# Fitting an antibody Fv to a STAS domain-containing protein

Target sequence: MPSHENASAGSSADDSLVVARRHIDGVTVLTVTGEVDLLTVADFTAALGSVPPGPLALDLTGVTFLDSSGINAILRASGKVEAAGDRLLVIADIADETDTVGRPLRLSGADELLTFAPSVTAALARLR

Starting antibody Fv: VH: EVQLQQSGAELVKPGASVKLSCTSSGFTSDIVVYQWVKQRPEEGLEWIGRILVLVGETKYDPKFQGKATITVDTSSNTAYLQLNSLTSEDTALYYCTRRDFNGEPAYDYWGQGTLVTVSA VL: DIQMTQSPASLSASVGETVTITCRASGNDPYSVSWFQQKQGKSPQLLVYSGSNLTDGVPSRFSGSGSGTQYSLKINSLQPEDFGTYYCQHSDFDLSTFGGGTKLEIK

Modelled complex:
Amino acid sequence: MPSHENASAGSSADDSLVVARRHIDGVTVLTVTGEVDLLTVADFTAALGSVPPGPLALDLTGVTFLDSSGINAILRASGKVEAAGDRLLVIADIADETDTVGRPLRLSGADELLTFAPSVTAALARLR
Amino acid sequence: EVQLQQSGAELVKPGASVKLSCTSSGFTSDIVVYQWVKQRPEEGLEWIGRILVLVGETKYDPKFQGKATITVDTSSNTAYLQLNSLTSEDTALYYCTRRDFNGEPAYDYWGQGTLVTVSA
Amino acid sequence: DIQMTQSPASLSASVGETVTITCRASGNDPYSVSWFQQKQGKSPQLLVYSGSNLTDGVPSRFSGSGSGTQYSLKINSLQPEDFGTYYCQHSDFDLSTFGGGTKLEIK
Repeated sequence: MPSHENASAGSSADDSLVVARRHIDGVTVLTVTGEVDLLTVADFTAALGSVPPGPLALDLTGVTFLDSSGINAILRASGKVEAAGDRLLVIADIADETDTVGRPLRLSGADELLTFAPSVTAALARLR
Repeated sequence: EVQLQQSGAELVKPGASVKLSCTSSGFTSDIVVYQWVKQRPEEGLEWIGRILVLVGETKYDPKFQGKATITVDTSSNTAYLQLNSLTSEDTALYYCTRRDFNGEPAYDYWGQGTLVTVSA
Repeated sequence: DIQMTQSPASLSASVGETVTITCRASGNDPYSVSWFQQKQGKSPQLLVYSGSNLTDGVPSRFSGSGSGTQYSLKINSLQPEDFGTYYCQHSDFDLSTFGGGTKLEIK
């Protein structure tokens, strides 16, 4: 009887990305927690694509890793929202050169194509 | 290697319009921005505006609202700058620049410039 | 609107010297500052983007720094090819603004 308990647990990727959606005063708020990378970017992109038309606050303060695939997804989402006549604001600490989100955005130059707010509250004040 | 070739010098009369072109050669990426920059003789650089190619979205410096229109033809990899209602203040060298946002690092390319001379 | 005040407007220096050029923003929101070099008769070239990142192929004697409203470009051990005009640029999604330029001349 071969052991089905052998540690052959081909481990599934753990669920390392959570995206929560809220609608506040006509603004969609997406709160992203965890890692945005090649393993999770499909789910991240789907979450961005599911947002109804209108202004969007993208809260990245809970993101622990962001790679070029995630940055590309953010830039595409921002372009589409802005082309529709709305605004996307990214909540992240762009001024901190060691920030887990701010640093990769600066290294790619993507900060030149994005608009930032320091908090969800500040983003809502600008988007309503 | 990406290279930008701009259209030739223009000599135009006050009140006319002109349309400048900037053609890219070489490999392209999904996320590309073209920008236009003005430089009057012996003066500094002025940003006119930009177009995000993916969605055709444009932004302009307020000084160029109504003066400038930026477009792109993706089938020919050509960006355009149209300048309307020309005056002597529009006499300048006009640069096209392209920035690719294709992961890391950012890439920045400049054309050779197109001289526009507005003369009665 | 953000205005970029660049200083000095001109600077004379000798080969081998170290120089610093500064750019000050009016306002509290500049977070993407770039530096360009323009040699006479040539197109501008990007040296530094997003405050401190050197563009590929730019010599390490160039460095960008700064935060908040003040940014600097430092050129260590000037070489003959470094003379020309330097511009800072602030950019965000909505607007971009150049500084007035710094002409760096050989002494």

The target is a STAS domain-containing protein from an unclassified Amycolatopsis. The site is mostly helical and centers on two stretches, Ser68 to Ala83 and Arg106 to Leu114, where nonpolar side chains lie beside charged ones. In the starting design, VH CDR-H1 and CDR-H2 cover much of the first stretch, CDR-H3 reaches both, and VL lies mainly along the second.

All structures and outcomes here are computed predictions, and measurements at the bench could tell a different story. Antibody residues are marked VH or VL and numbered sequentially along each chain, while unmarked residues belong to the target. Each mutant is made from and compared with the parent sequence, meaning the best design so far.

## CDR-H3 and the surroundings of Glu112

What happens when VH R99N replaces the CDR-H3 arginine that forms a salt bridge with Glu112?

The mutant is predicted to bind more weakly, so the parent sequence stands. VH Asn99 makes no lasting contact with the target, although VL Phe93 now rests against Gly79. A shorter, neutral side chain probably leaves Glu112 without a useful charge partner.

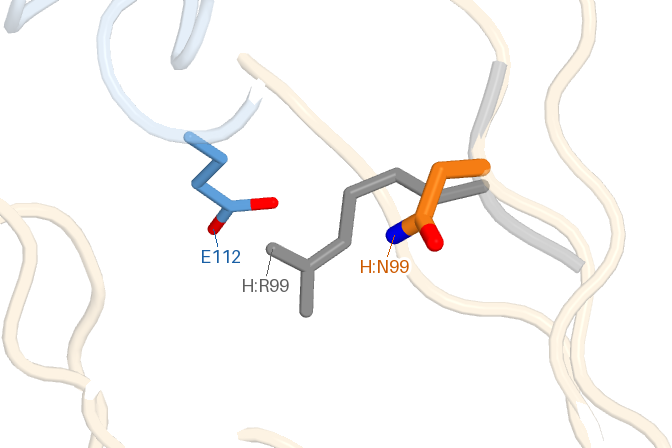
VH R99N beside Glu112, with the old side chain in gray, the new one in orange and the target in blue. Each close-up shows one of several predicted models, with close polar atoms joined by dashes; the text counts only contacts that most of the models share.

VH Ala106, also in CDR-H3, only grazes Leu107, Ser108 and Gly109. How does A106L fare?

The modelled interface improves, and the mutation joins the parent sequence. VH Leu106 is still only lightly in touch with the target, at Leu107, Ser108 and Glu112. Its extra bulk may fill space or support the loop, but such faint contacts do not establish the cause.

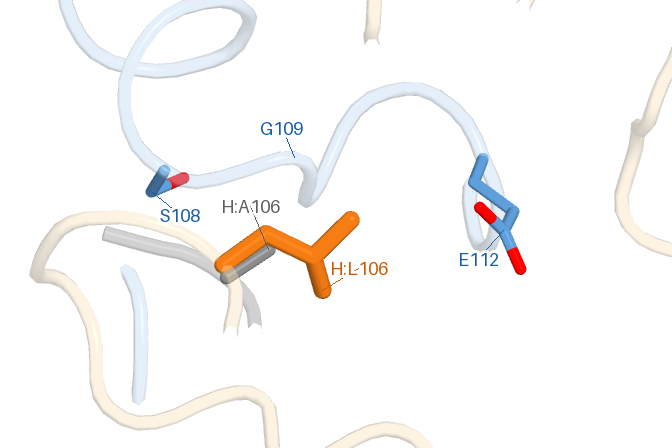
VH A106L with target residues Ser108, Gly109 and Glu112.

What does VH G103A do, adding a methyl group where CDR-H3 brushes Ser68, Ile71 and Ser108?

It is disfavored by the calculation, and glycine stays. VH Ala103 sits against Ser68, a contact that offers no clear explanation for the loss.

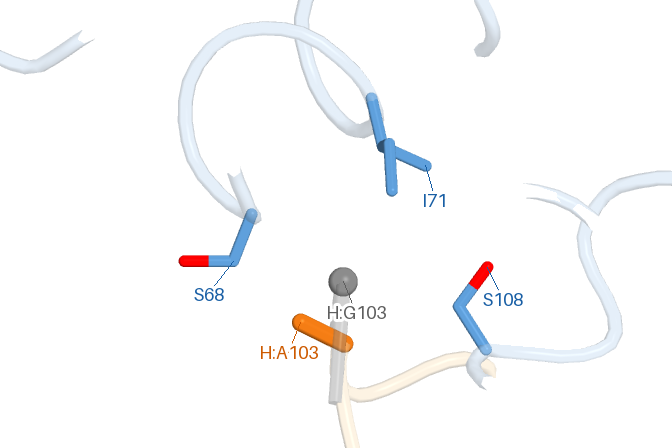
VH G103A with Ser68, Ile71 and Ser108 of the target.

In CDR-L3, VL Ser91 lies against Glu112. What is the effect of S91N?

The prediction is essentially unchanged, and the mutation is not kept. VL Asn91 meets Glu112 as the serine does, which suggests there is room for a somewhat larger neutral, polar group.

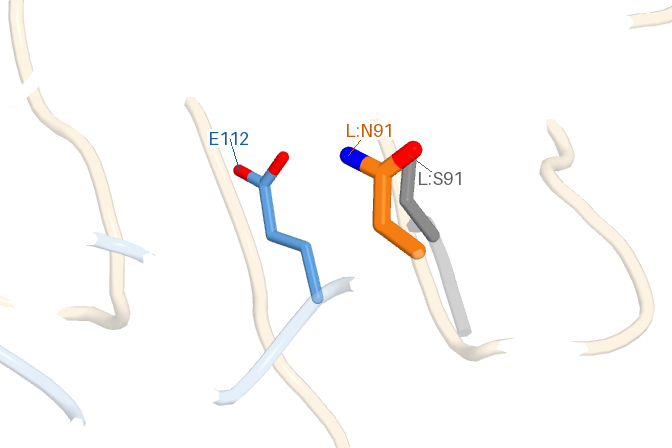
VL S91N next to the target's Glu112.

What follows from VH L106G, which removes the side chain skimming Leu107, Ser108 and Glu112?

The modelled interface deteriorates, so leucine remains. VH Gly106 retains only a faint contact with Ser108. The order here is leucine, then alanine, then glycine, consistent with nonpolar bulk filling space or steadying CDR-H3.

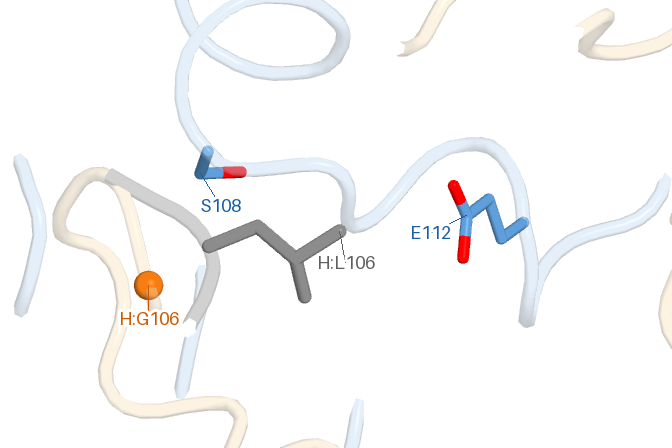
VH L106G shown with Ser108 and Glu112.

The ring of VH Phe101 in CDR-H3 presses against Gly109, Glu112 and Leu113. How does the extra hydroxyl of F101Y affect the fit?

The calculation has no clear preference, and the parent sequence keeps phenylalanine. VH Tyr101 holds the same neighbors and adds a hydrogen bond to Glu112, while VL Ser91 loses its contact with that residue. The gain and the loss may offset each other.

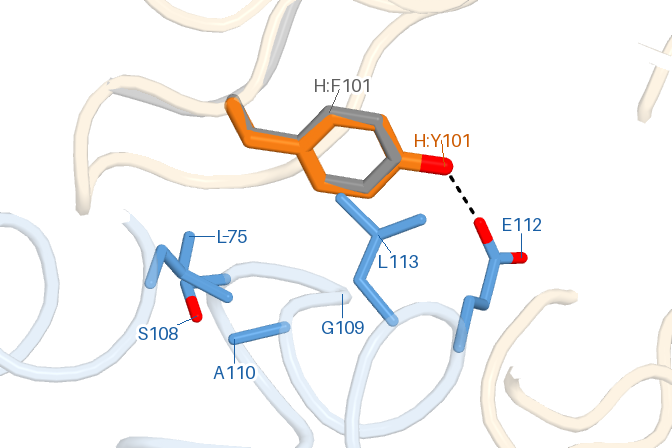
VH F101Y among Leu75, Gly109, Ala110, Glu112 and Leu113.

What about VH V33Y, at a CDR-H1 valine that rests on Leu113?

Weaker binding is predicted, and valine is retained. VH Tyr33 still reaches Leu113, and it also lies against Glu112 and hydrogen bonds to it. The added contacts do not account for the result, though a large ring may be awkward to accommodate in this spot.

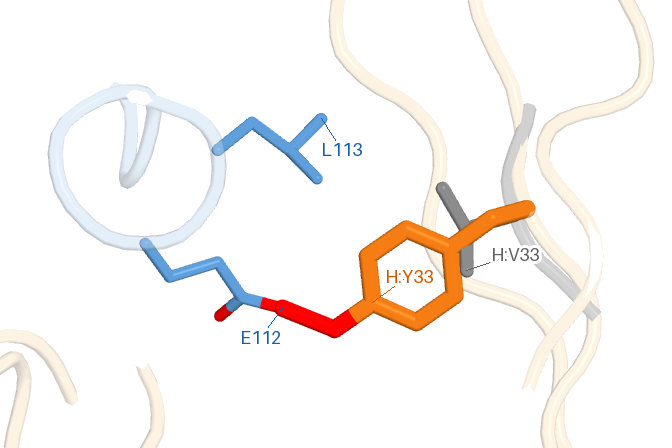
VH V33Y with target residues Glu112 and Leu113.

VL Tyr49, a framework residue, covers Leu107 and Gly109 and hydrogen bonds to the Leu107 backbone. What does Y49R change?

The calculation disfavors this mutant, which is set aside. VL Arg49 bonds to the Arg106 backbone instead and leans on Glu112. VL Ser52 gains a hydrogen bond to Glu97, but VL Asn53 loses its bond to the Arg106 backbone and VH Val55 parts from Lys80. Flexible, charged arginine is probably a poor substitute for a flat ring over Leu107 and Gly109.

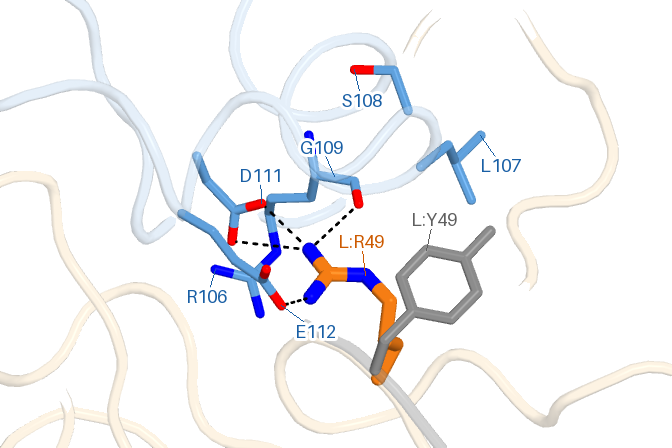
VL Y49R beside Arg106, Leu107, Gly109, Asp111 and Glu112.

## CDR-H2 at Glu82 and the middle of CDR-H3

VH Glu57 in CDR-H2 touches Ala83 and, in the starting model, lies close to Glu82. How does E57L compare?

This mutant is predicted to bind more tightly and becomes the parent sequence, with VH A106L still in place. VH Leu57 settles against Glu82. A likely reason is that leucine removes a negative charge from beside a target carboxylate while still offering a surface for packing.

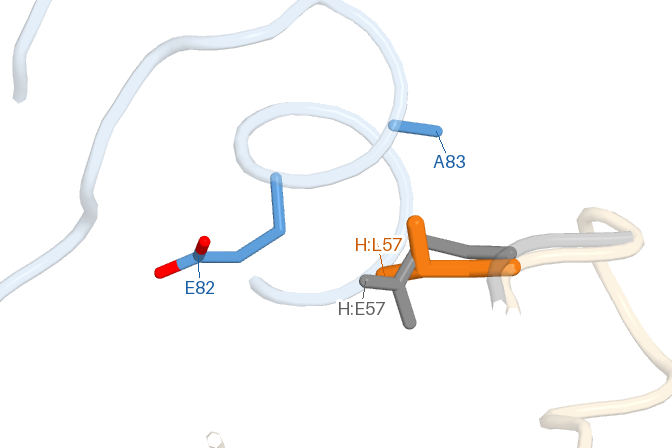
VH E57L facing Glu82 and Ala83.

What does VH G103L do at the glycine that lightly touches Ser68, Ile71 and Ser108?

The modelled interface is about as good as before, so glycine is kept. VH Leu103 lies against Ser68, as alanine does. The contacts do not show why leucine is tolerated when alanine is not, and the two mutants have different parent sequences, so no simple size rule follows.

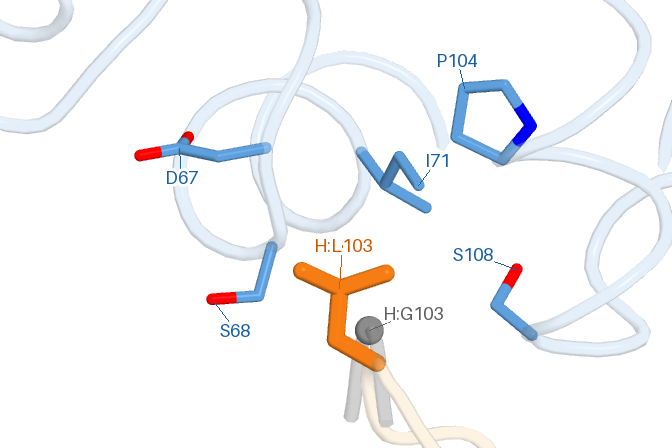
VH G103L with Asp67, Ser68, Ile71, Pro104 and Ser108 of the target.

VH Leu57 now sits against Glu82. What happens with L57Y?

The modelled interface deteriorates sharply, and leucine stays. VH Tyr57 contacts Glu82 and Ala83 and hydrogen bonds to the Glu82 backbone, while VL Phe93 picks up Gly79. Nothing in these contacts explains so large a loss. The long, rigid ring may fit less comfortably against the helix than leucine does.

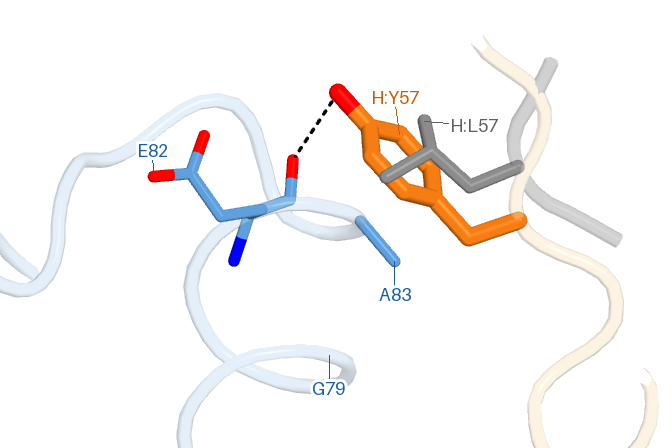
VH L57Y alongside Gly79, Glu82 and Ala83.

How does a positive charge fare in VH G103R, replacing the glycine at the fringe of Ser68, Ile71 and Ser108?

Predicted binding hardly moves, and the parent sequence is unchanged. VH Arg103 merely brushes Ser108 and forms no salt bridge with the target, so its charge seems to have little to act on.

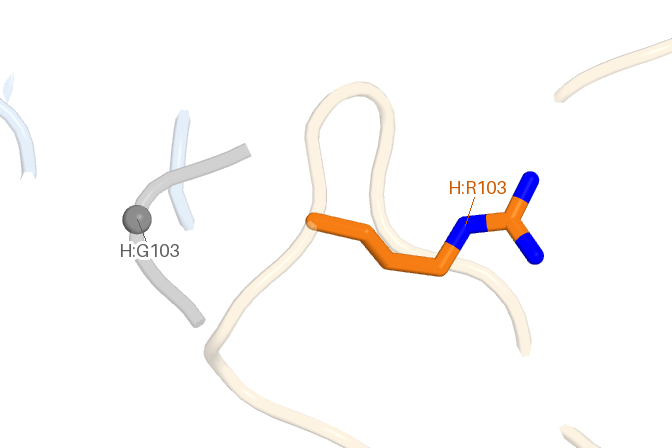
VH G103R, with the old binder laid onto the new pose and no target residue near enough to draw.

## The VL loops and the VH side of the central patch

VL Phe93 in CDR-L3 lays its ring against Glu82 and Leu113. What comes of F93S?

The mutation is favored by the calculation and is carried forward. VL Ser93 lies against Leu114 and pairs with it through a backbone-to-backbone hydrogen bond. It also hydrogen bonds to Thr115 through both its backbone and its side chain. The small residue probably lets the loop settle along the target's main chain where a strand begins.

Other contacts shift too and may contribute. VH Ile31 meets Asn72, VH Arg50 meets Leu113, and VH Lys59 gains a salt bridge with Glu82 while leaving the like-charged Arg87. In exchange, VL Asp94 loses its salt bridge with Arg87.

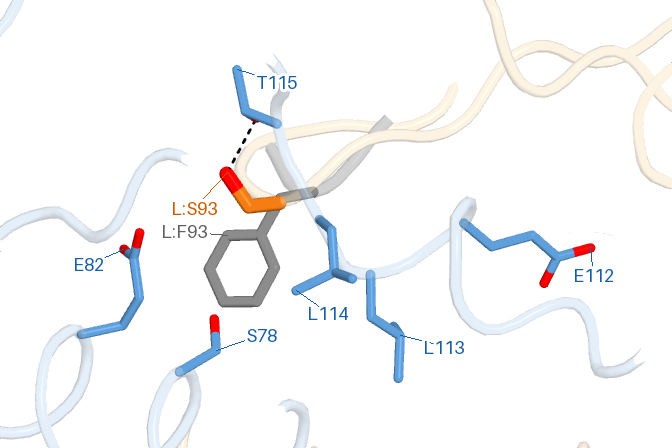
VL F93S with Ser78, Glu82 and the stretch from Glu112 to Thr115.

What is the effect of VL S52N, at a CDR-L2 serine only just within reach of Glu97?

The calculation finds little difference, so serine remains. VL Asn52 forms a hydrogen bond with Glu97, while the contact between VH Ile31 and Asn72 disappears. A bond at the rim may be worth little because water can satisfy the same groups.

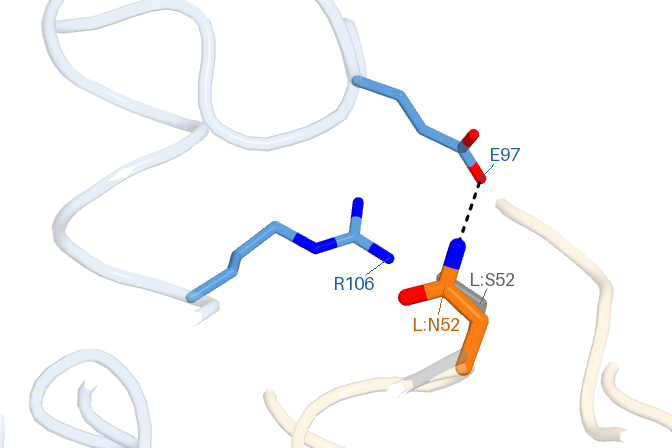
VL S52N with the target's Glu97 and Arg106.

VH Asn102 in CDR-H3 has a glancing contact with Ser68. How does N102S turn out?

The mutant is expected to bind about as well as the parent sequence and is not adopted. VH Ser102 has no persistent partner on the target, suggesting that this position contributes little directly.

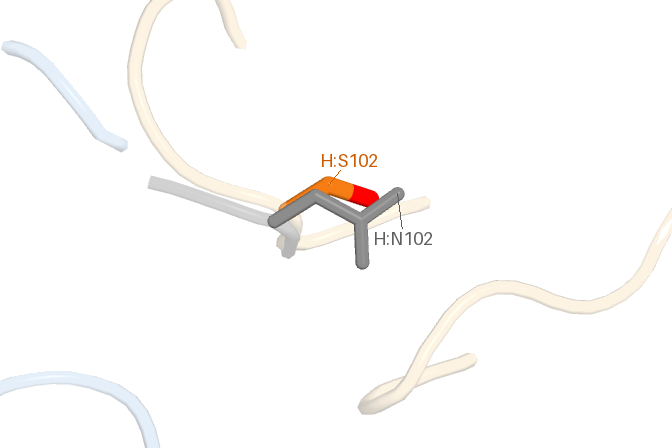
VH N102S, with no target residue close enough to be shown.

What happens when VL S91D puts aspartate in place of the serine resting against Glu112?

The mutant is predicted to bind more weakly, and serine is kept. VL Asp91 still touches Glu112, bringing two negative charges together. VH Phe101 gains contact with Glu112, but VH Arg50 leaves Leu113 and VL Asp92 loses its backbone-to-backbone bond with Glu112. Since the similarly sized asparagine is tolerated here in an earlier parent sequence, repulsion is a likelier cause than bulk.

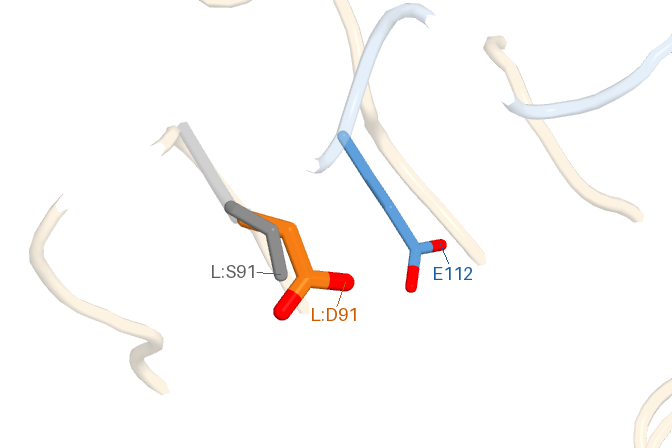
VL S91D beside Glu112.

And what does VH V33I do, lengthening the valine that sits on Leu113 by one carbon?

The modelled interface holds steady, and valine stays. VH Ile33 keeps the contact with Leu113. Taken with the tyrosine result, this suggests that a compact, branched nonpolar side chain is enough here.

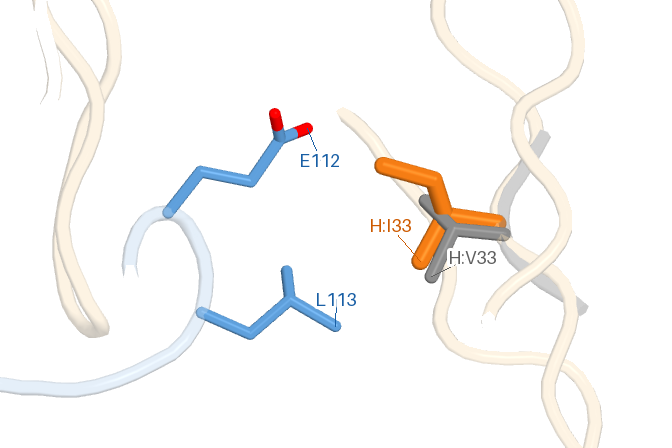
VH V33I shown with Glu112 and Leu113.

## The interface as a whole

The best design carries VH A106L, VH E57L and VL F93S. The calculation strongly favors it over the starting design, and its interface is predicted with confidence.

Its sequence: VH: EVQLQQSGAELVKPGASVKLSCTSSGFTSDIVVYQWVKQRPEEGLEWIGRILVLVGLTKYDPKFQGKATITVDTSSNTAYLQLNSLTSEDTALYYCTRRDFNGEPLYDYWGQGTLVTVSA VL: DIQMTQSPASLSASVGETVTITCRASGNDPYSVSWFQQKQGKSPQLLVYSGSNLTDGVPSRFSGSGSGTQYSLKINSLQPEDFGTYYCQHSDSDLSTFGGGTKLEIK

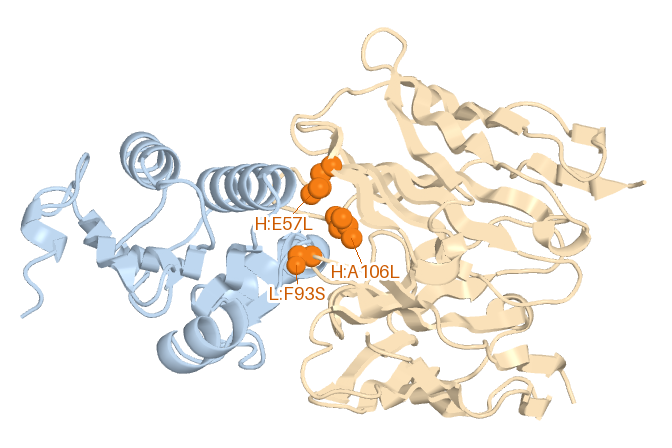
The whole final complex, with the target in pale blue, the binder in pale orange and the side chains that differ from the start as orange spheres.

What, then, does this target want from a binder?

At the center, the predictions favor a positive partner for Glu112, supplied by VH Arg99, and a small neutral neighbor at VL position 91. The adjacent nonpolar surface takes valine or isoleucine at VH position 33, against Leu113, and an aromatic ring at VH position 101, across Leu75, Gly109, Ala110 and Leu113. Leucine is the preferred residue tried at VH position 106, despite its light contact.

On one flank, the models favor keeping VL Tyr49 over Leu107 and Gly109. Nearby, VL Ser32 and VL Ser50 hydrogen bond to Asp111, and VL Ser50 and VL Asn53 to the Arg106 backbone, though no mutant tests these positions. On the other flank, the preference is for leucine at VH position 57 beside Glu82, which pairs with VH Lys59, and for a small polar residue at VL position 93 that can bond along Leu114 and Thr115.

The predictions argue against acidic side chains at VH position 57 or VL position 91, tyrosine at VH positions 33 or 57, arginine at VL position 49, glycine at VH position 106 and alanine at VH position 103. They also suggest judging a new hydrogen bond by the fit of the whole side chain, since several mutants gain one with no predicted benefit.